The target is the bacterial membrane-bound lysozyme inhibitor of c-type lysozyme: MKSTLLLFAIVLFMSCSTTKNTKESMDKAQNTAMETKKMIENGFLAGTISVSTAEGDCPFTIKVNGDEGSYFLDPINLDETYKIDGEKIWFTYNGLRMMNRCDKASPISIKEIQKRAE

The starting design was a 93-residue helical minibinder: NILKIIIILASFAEAFAKILQDVEENDDVDFVDKLMKEMKKRYKADKKEMKELAKKSDDKEEAEKLISQFEKFNGVAQEELEDIKEKIKKKKA

The predicted pose of the binder on its target:
Amino acid sequence: MKSTLLLFAIVLFMSCSTTKNTKESMDKAQNTAMETKKMIENGFLAGTISVSTAEGDCPFTIKVNGDEGSYFLDPINLDETYKIDGEKIWFTYNGLRMMNRCDKASPISIKEIQKRAE
Amino acid sequence: NILKIIIILASFAEAFAKILQDVEENDDVDFVDKLMKEMKKRYKADKKEMKELAKKSDDKEEAEKLISQFEKFNGVAQEELEDIKEKIKKKKA
Repeated sequence: MKSTLLLFAIVLFMSCSTTKNTKESMDKAQNTAMETKKMIENGFLAGTISVSTAEGDCPFTIKVNGDEGSYFLDPINLDETYKIDGEKIWFTYNGLRMMNRCDKASPISIKEIQKRAE
Repeated sequence: NILKIIIILASFAEAFAKILQDVEENDDVDFVDKLMKEMKKRYKADKKEMKELAKKSDDKEEAEKLISQFEKFNGVAQEELEDIKEKIKKKKA
């Protein structure tokens, strides 16, 4: 009776399929976590570009989520390639000593900026 | 004590990666909400432990730097999970 070898082979095939899905999902998740850790260690902030057409509002702001809630920054030098509503970025900046151009956002000058993985 | 703070941060990052994996496999807003609540609870506990370790640390400046990095990491993590939740809602609308 050699049925035992056949049953063993079937179990191995099922394991292979499951492992592939788990590995692919785990690699994506690990890359996201590692990028986040690396960028923060290098002094970057995570932000999201917000585009508004409302009168009296800043047309382009950066939303930053802090421990006490979110806040908005008004970049005076945002490059055209980043003027996309919902664009996720890593950035560094300097605060500016000028009047706010809209109520919700503090004016800034971007130092470094790059796109963030979604 | 600095090493312990680093270990807590690394363990939290690993937990976040596992949560991302779990939510990619499950298209359910209530499941994502449950994991987000558990992660927020863990964040509060880990932050409290880090602050207690910082009080006992030989290098208080490095301890506060690591706590700040932990806070920023959690902010990005919560944002990512919120985005996934909104994506699921749009698929079911």

The site combined a target helix, nearby strands and adjoining loops. The binder's first helix rested Phe16 and Leu20 against the target helix, while its second offered Tyr43 and Lys47 to Asp67 in a target loop. Its third helix packed around the target's Thr36, Ile40 and Trp90 and formed salt bridges with the target's Lys88 and Arg116.

All structures and binding effects described here came from computer prediction, with none measured at the bench. Each trial made one mutation in the incumbent, the best binder up to that point, and was judged against it.

## Trial 1: E25Q

E25Q left the modelled interaction about the same. Glu25, on the binder's first helix, had no consistent contact with the target, and the neutral glutamine only grazed the target's Ser25. The starting design remained the incumbent.

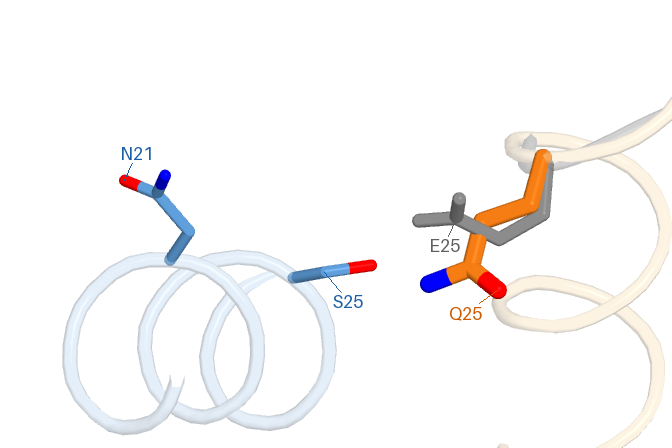
E25Q near the target's Asn21 and Ser25, with the old side chain in gray, the new one in orange and target residues in blue. In every panel, a dashed line is a polar contact in that particular model; the discussion ignores those that don't recur across predictions.

## Trial 2: L20I

With L20I, the modelled interaction got weaker. The binder's Leu20 had packed against the target's Ala29 and Thr32, but the isoleucine variant could not be placed with confidence. Isoleucine is just as hydrophobic but branches closer to the backbone, so it may have fitted this surface less well. Leucine stayed.

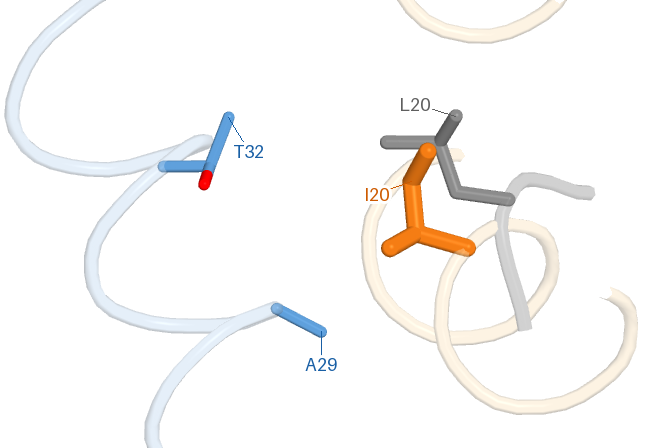
L20I beside the target's Ala29 and Thr32.

## Trial 3: K4R

K4R made no appreciable difference to predicted binding and was not kept. Near the start of the binder's first helix, neither lysine nor arginine held a contact with the target, and the swap preserved the positive charge.

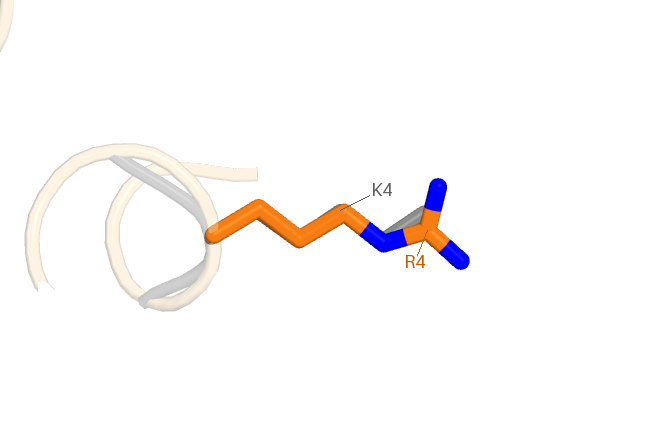
K4R, with the old binder overlaid on the new pose and no target residue close enough to draw.

## Trial 4: K72T

K72T brought a large predicted loss and was dropped. Lys72, on the binder's third helix, had lain against the target's Ile40 and Leu45, and with threonine the complex had no reliable arrangement. Lysine carries a long hydrocarbon stem beneath its charge, and the short threonine probably could not cover the same hydrophobic patch.

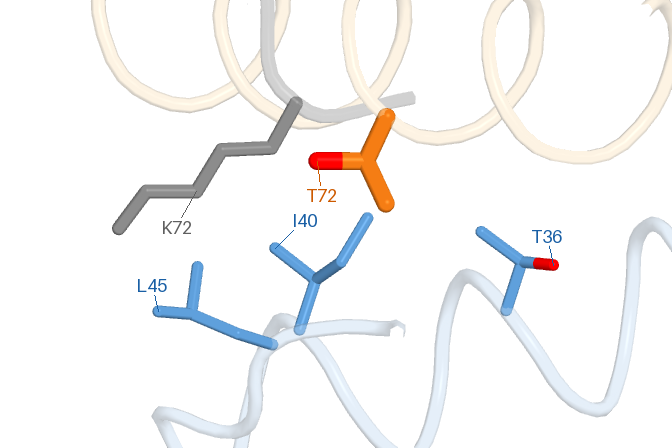
K72T with the target's Thr36, Ile40 and Leu45.

## Trial 5: F16Q

The modelled interaction became much weaker with F16Q. The binder's Phe16 had rested on the target's Ala33, whereas the glutamine variant's position on the target was uncertain. An alanine leaves room for a broad ring to lie against a helix, and a flexible, polar side chain was probably a poor substitute. Phenylalanine was retained.

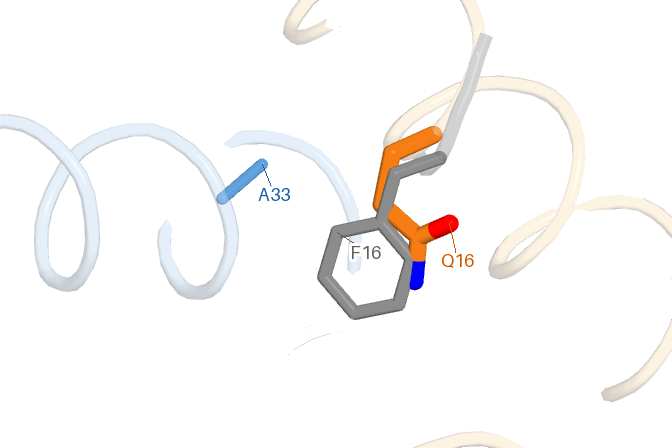
F16Q next to the target's Ala33.

## Trial 6: Q21A

Q21A produced a large predicted gain. Gln21, on the binder's first helix, had only brushed the target's Met26 and Ala29, while alanine packed against Met26. Elsewhere, the binder's Glu14 gained a hydrogen bond to the target's Gln30, and the binder's Glu25 now touched the target's Asn21 and hydrogen-bonded to its Ser25.

The smaller side chain plausibly let the two helices settle together, bringing neighbouring residues into reach. This variant became the incumbent.

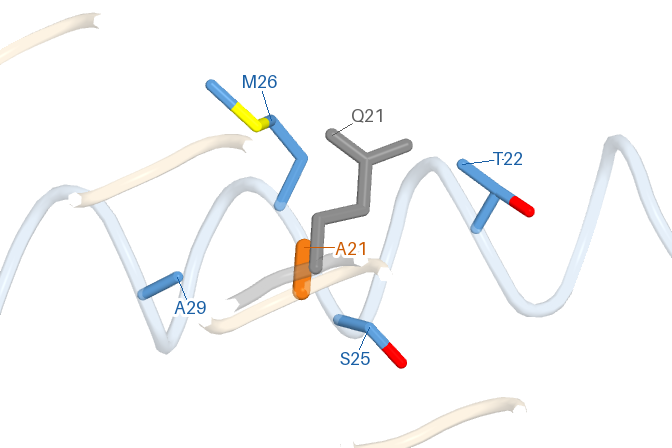
Q21A among the target's Thr22, Ser25, Met26 and Ala29.

## Trial 7: F16Y

Predicted binding held roughly steady with F16Y. Tyrosine packed on the target's Ala33 just as the binder's phenylalanine had. Set beside the glutamine result, this suggested that the aromatic ring was what mattered and that an added hydroxyl was tolerated. The incumbent kept Phe16.

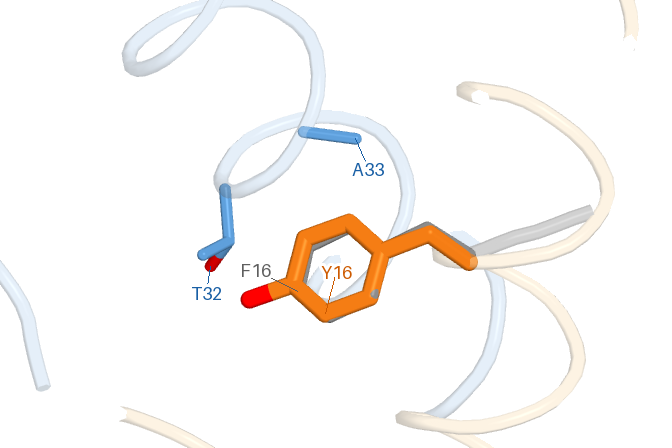
F16Y beside the target's Thr32 and Ala33.

## Trial 8: A21L

A21L caused a large predicted loss. The binder's Ala21 had sat against the target's Met26, and leucine left the complex without a dependable pose. Both polar glutamine and hydrophobic leucine had now fared much worse than alanine, which pointed to limited space between the helices. Alanine stayed.

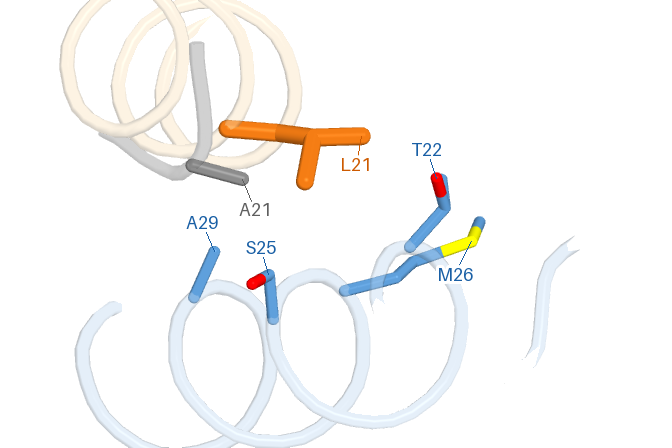
A21L facing the target's Thr22, Ser25, Met26 and Ala29.

## Trial 9: F73Y

F73Y weakened the modelled interaction and was set aside. Phe73, on the binder's third helix, had packed against the target's Ala33, Thr36, Lys37 and Ile40. Tyrosine kept the packing on Thr36, Lys37 and Ile40 but met Ala33 through a backbone hydrogen bond. The binder's Tyr43 also regained its hydrogen bond to the target's Asp67.

The new bonds did not explain the loss. One possibility is that fitting a hydroxyl into this snug spot, away from water, cost more than its hydrogen bond returned.

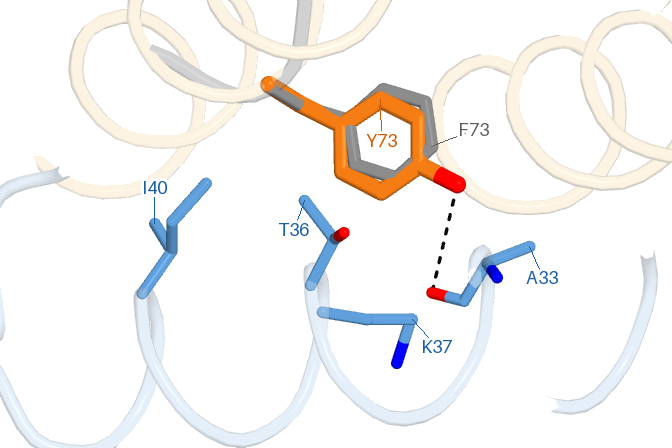
F73Y with the target's Ala33, Thr36, Lys37 and Ile40, the old binder overlaid on the new pose.

## Trial 10: E71P

For E71P, the result was a large predicted loss. The binder's Glu71 had touched the target's Asp67, putting like charges close together. Proline removed that pairing and kept the touch, and the binder's Tyr43 hydrogen-bonded to Asp67. However, the binder's Glu14 lost its hydrogen bond to the target's Gln30, and the binder's Lys87 lost its salt bridge to the target's Glu118.

Proline cannot donate a backbone hydrogen bond, so it likely distorted the third helix, with effects well beyond its own position. The mutation was discarded.

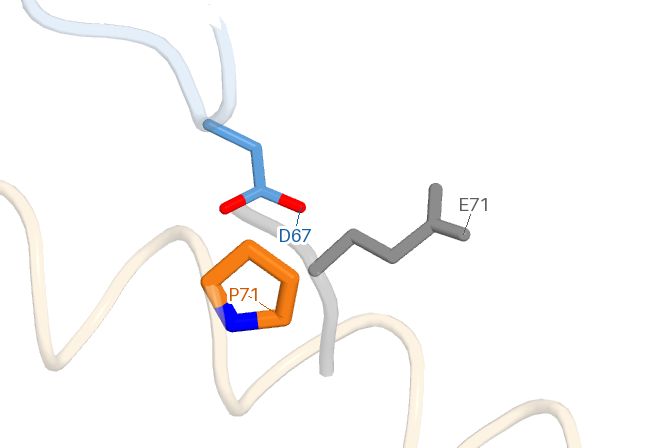
E71P beside the target's Asp67.

## Trial 11: K18R

K18R left predicted binding essentially unchanged. On the binder's first helix, lysine and arginine both packed against the target's Met26, presumably because either could supply a long hydrocarbon stem. Lysine remained.

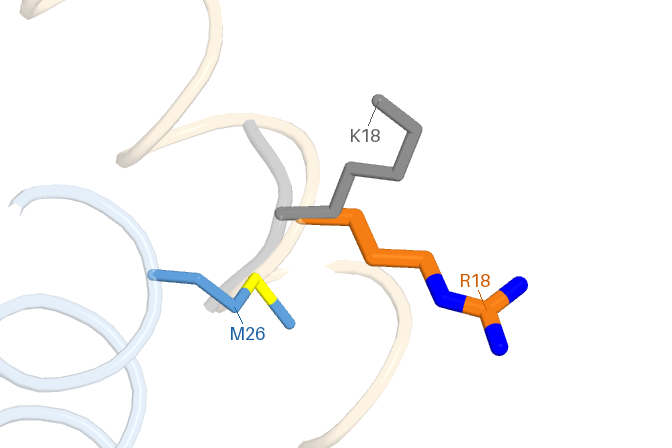
K18R against the target's Met26.

## Trial 12: E14Y

The modelled interaction was about as strong with E14Y as without it. The binder's Glu14 had hydrogen-bonded to the target's Gln30, while tyrosine packed on the target's Met26 instead. The bond from the binder's Tyr43 to the target's Asp67 also appeared. A polar contact seemed to have been traded for packing of similar worth, and the incumbent stood.

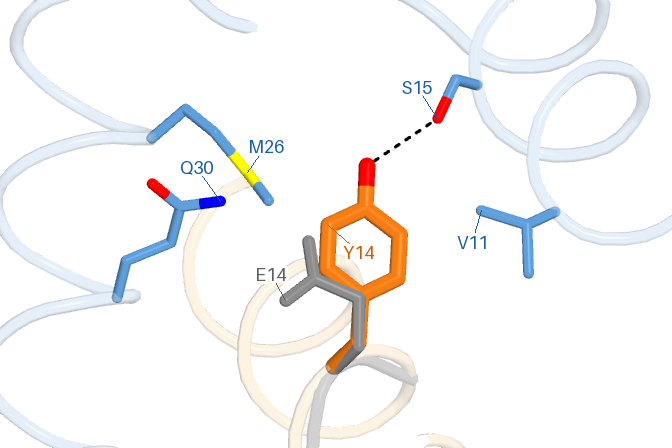
E14Y with the target's Val11, Ser15, Met26 and Gln30, the old binder overlaid on the new pose.

## Trial 13: L81F

L81F was neutral in the prediction and was not adopted. Neither side chain at this position on the binder's third helix made lasting contact with the target. The binder's Tyr43 gained its bond to the target's Asp67, while the binder's Glu14, Val76 and Glu80 lost contact with the target's Gln30, Trp90 and Arg116, respectively. Evidently those contacts could shift with little net predicted effect.

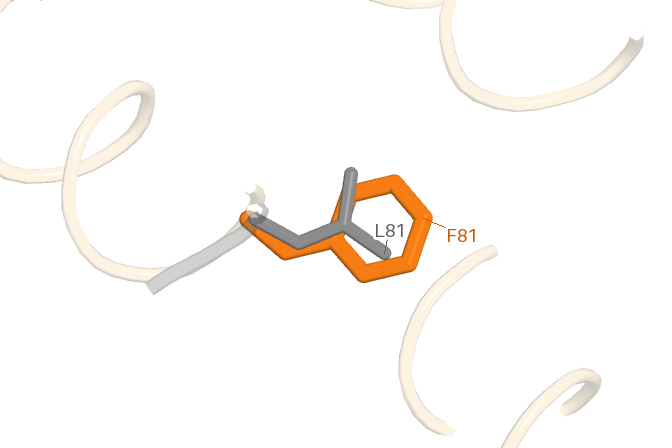
L81F, with no target residue near enough to draw.

## Trial 14: E71K

E71K gave neither a clear predicted gain nor a loss. The binder's lysine still packed on the target's Asp67 and replaced the like-charge pairing with a salt bridge. That looks favorable, and the contacts did not explain the flat result, though charge pairs exposed to water often contribute little. Glu71 stayed.

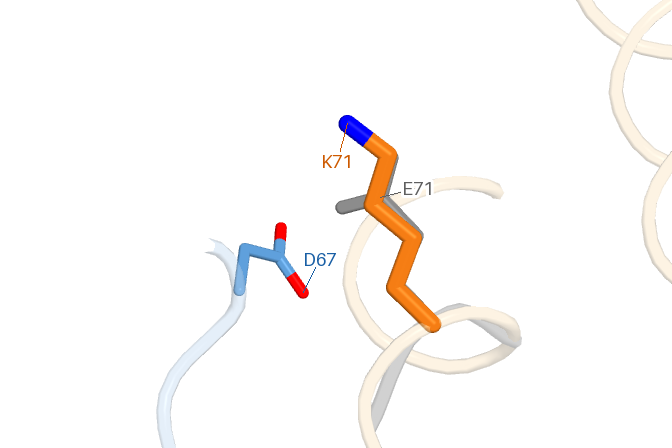
E71K next to the target's Asp67.

## Trial 15: G75H

With G75H, the modelled interaction got stronger. Gly75, on the binder's third helix, had made no steady contact. Histidine packed against the target's Asn65, Gly66 and Asp67 and hydrogen-bonded to both the backbone and side chain of Asp67, which the binder's Tyr43 bonded to as well. The binder's Glu25 lost its packing on the target's Asn21, and the binder's Glu80 lost its salt bridge to the target's Arg116.

The ring probably filled an empty space beside the loop while supplying polar partners for it, and replacing flexible glycine may also have steadied the helix. This variant became the incumbent.

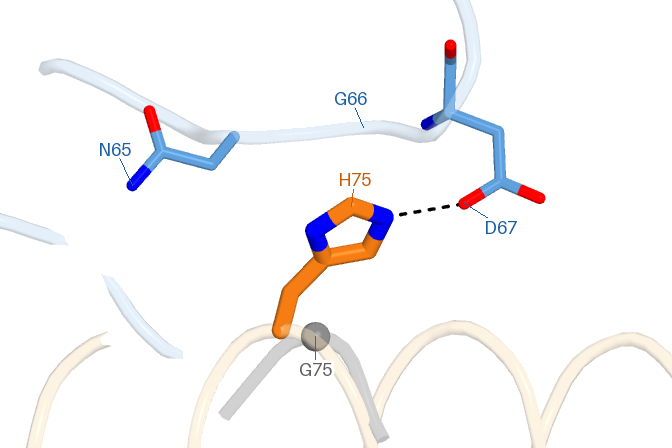
G75H against the target's Asn65, Gly66 and Asp67.

## Trial 16: K72R

K72R barely changed the modelled interaction and was not carried forward. Arginine packed on the target's Ile40 and Leu45 as the binder's lysine had. The binder's Ala21 and Glu25 also touched the target's Asn21, and Glu25 hydrogen-bonded to the target's Thr22. Together with the threonine result, this suggested that position 72 needed a long side chain.

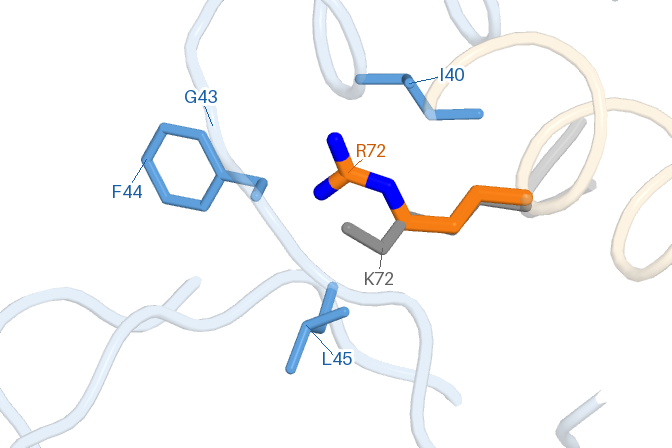
K72R with the target's Ile40, Gly43, Phe44 and Leu45.

## What the predictions favor

The best design carried Q21A/G75H, a large predicted gain over the start, and its interface was modelled with confidence: NILKIIIILASFAEAFAKILADVEENDDVDFVDKLMKEMKKRYKADKKEMKELAKKSDDKEEAEKLISQFEKFNHVAQEELEDIKEKIKKKKA

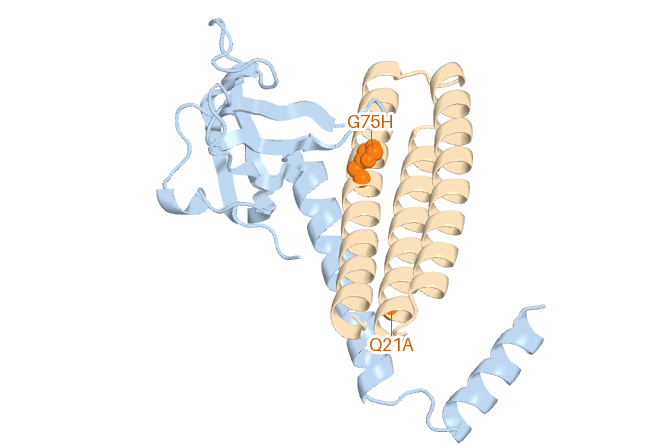
The whole final complex, with the target in pale blue, the binder in pale orange and the Q21A/G75H side chains as orange spheres.

Along the target helix, the predictions favor a close fit from the binder's first helix: a small alanine at position 21 against the target's Met26, leucine at 20 against Ala29 and Thr32, and an aromatic ring at 16 over Ala33. From the binder's third helix, they favor phenylalanine at 73 against the target's Ala33, Thr36, Lys37 and Ile40, and a long lysine or arginine at 72 across Ile40 and Leu45.

At the target's Asp67 loop, they favor histidine at binder position 75, which both packs and forms hydrogen bonds. The binder's Tyr43 and Lys47 also engaged that loop, and its Glu79, Asp83 and Lys87 paired with the target's Arg116, Lys88 and Glu118, although no trial mutated these residues.

The predictions argue against larger side chains at binder position 21, isoleucine at 20, trading the ring at 16 for glutamine, a short side chain at 72, a hydroxyl on the ring at 73 and proline at 71. An extra hydrogen bond or salt bridge did not by itself ensure a predicted gain, and side chains did best when their size and shape suited the space.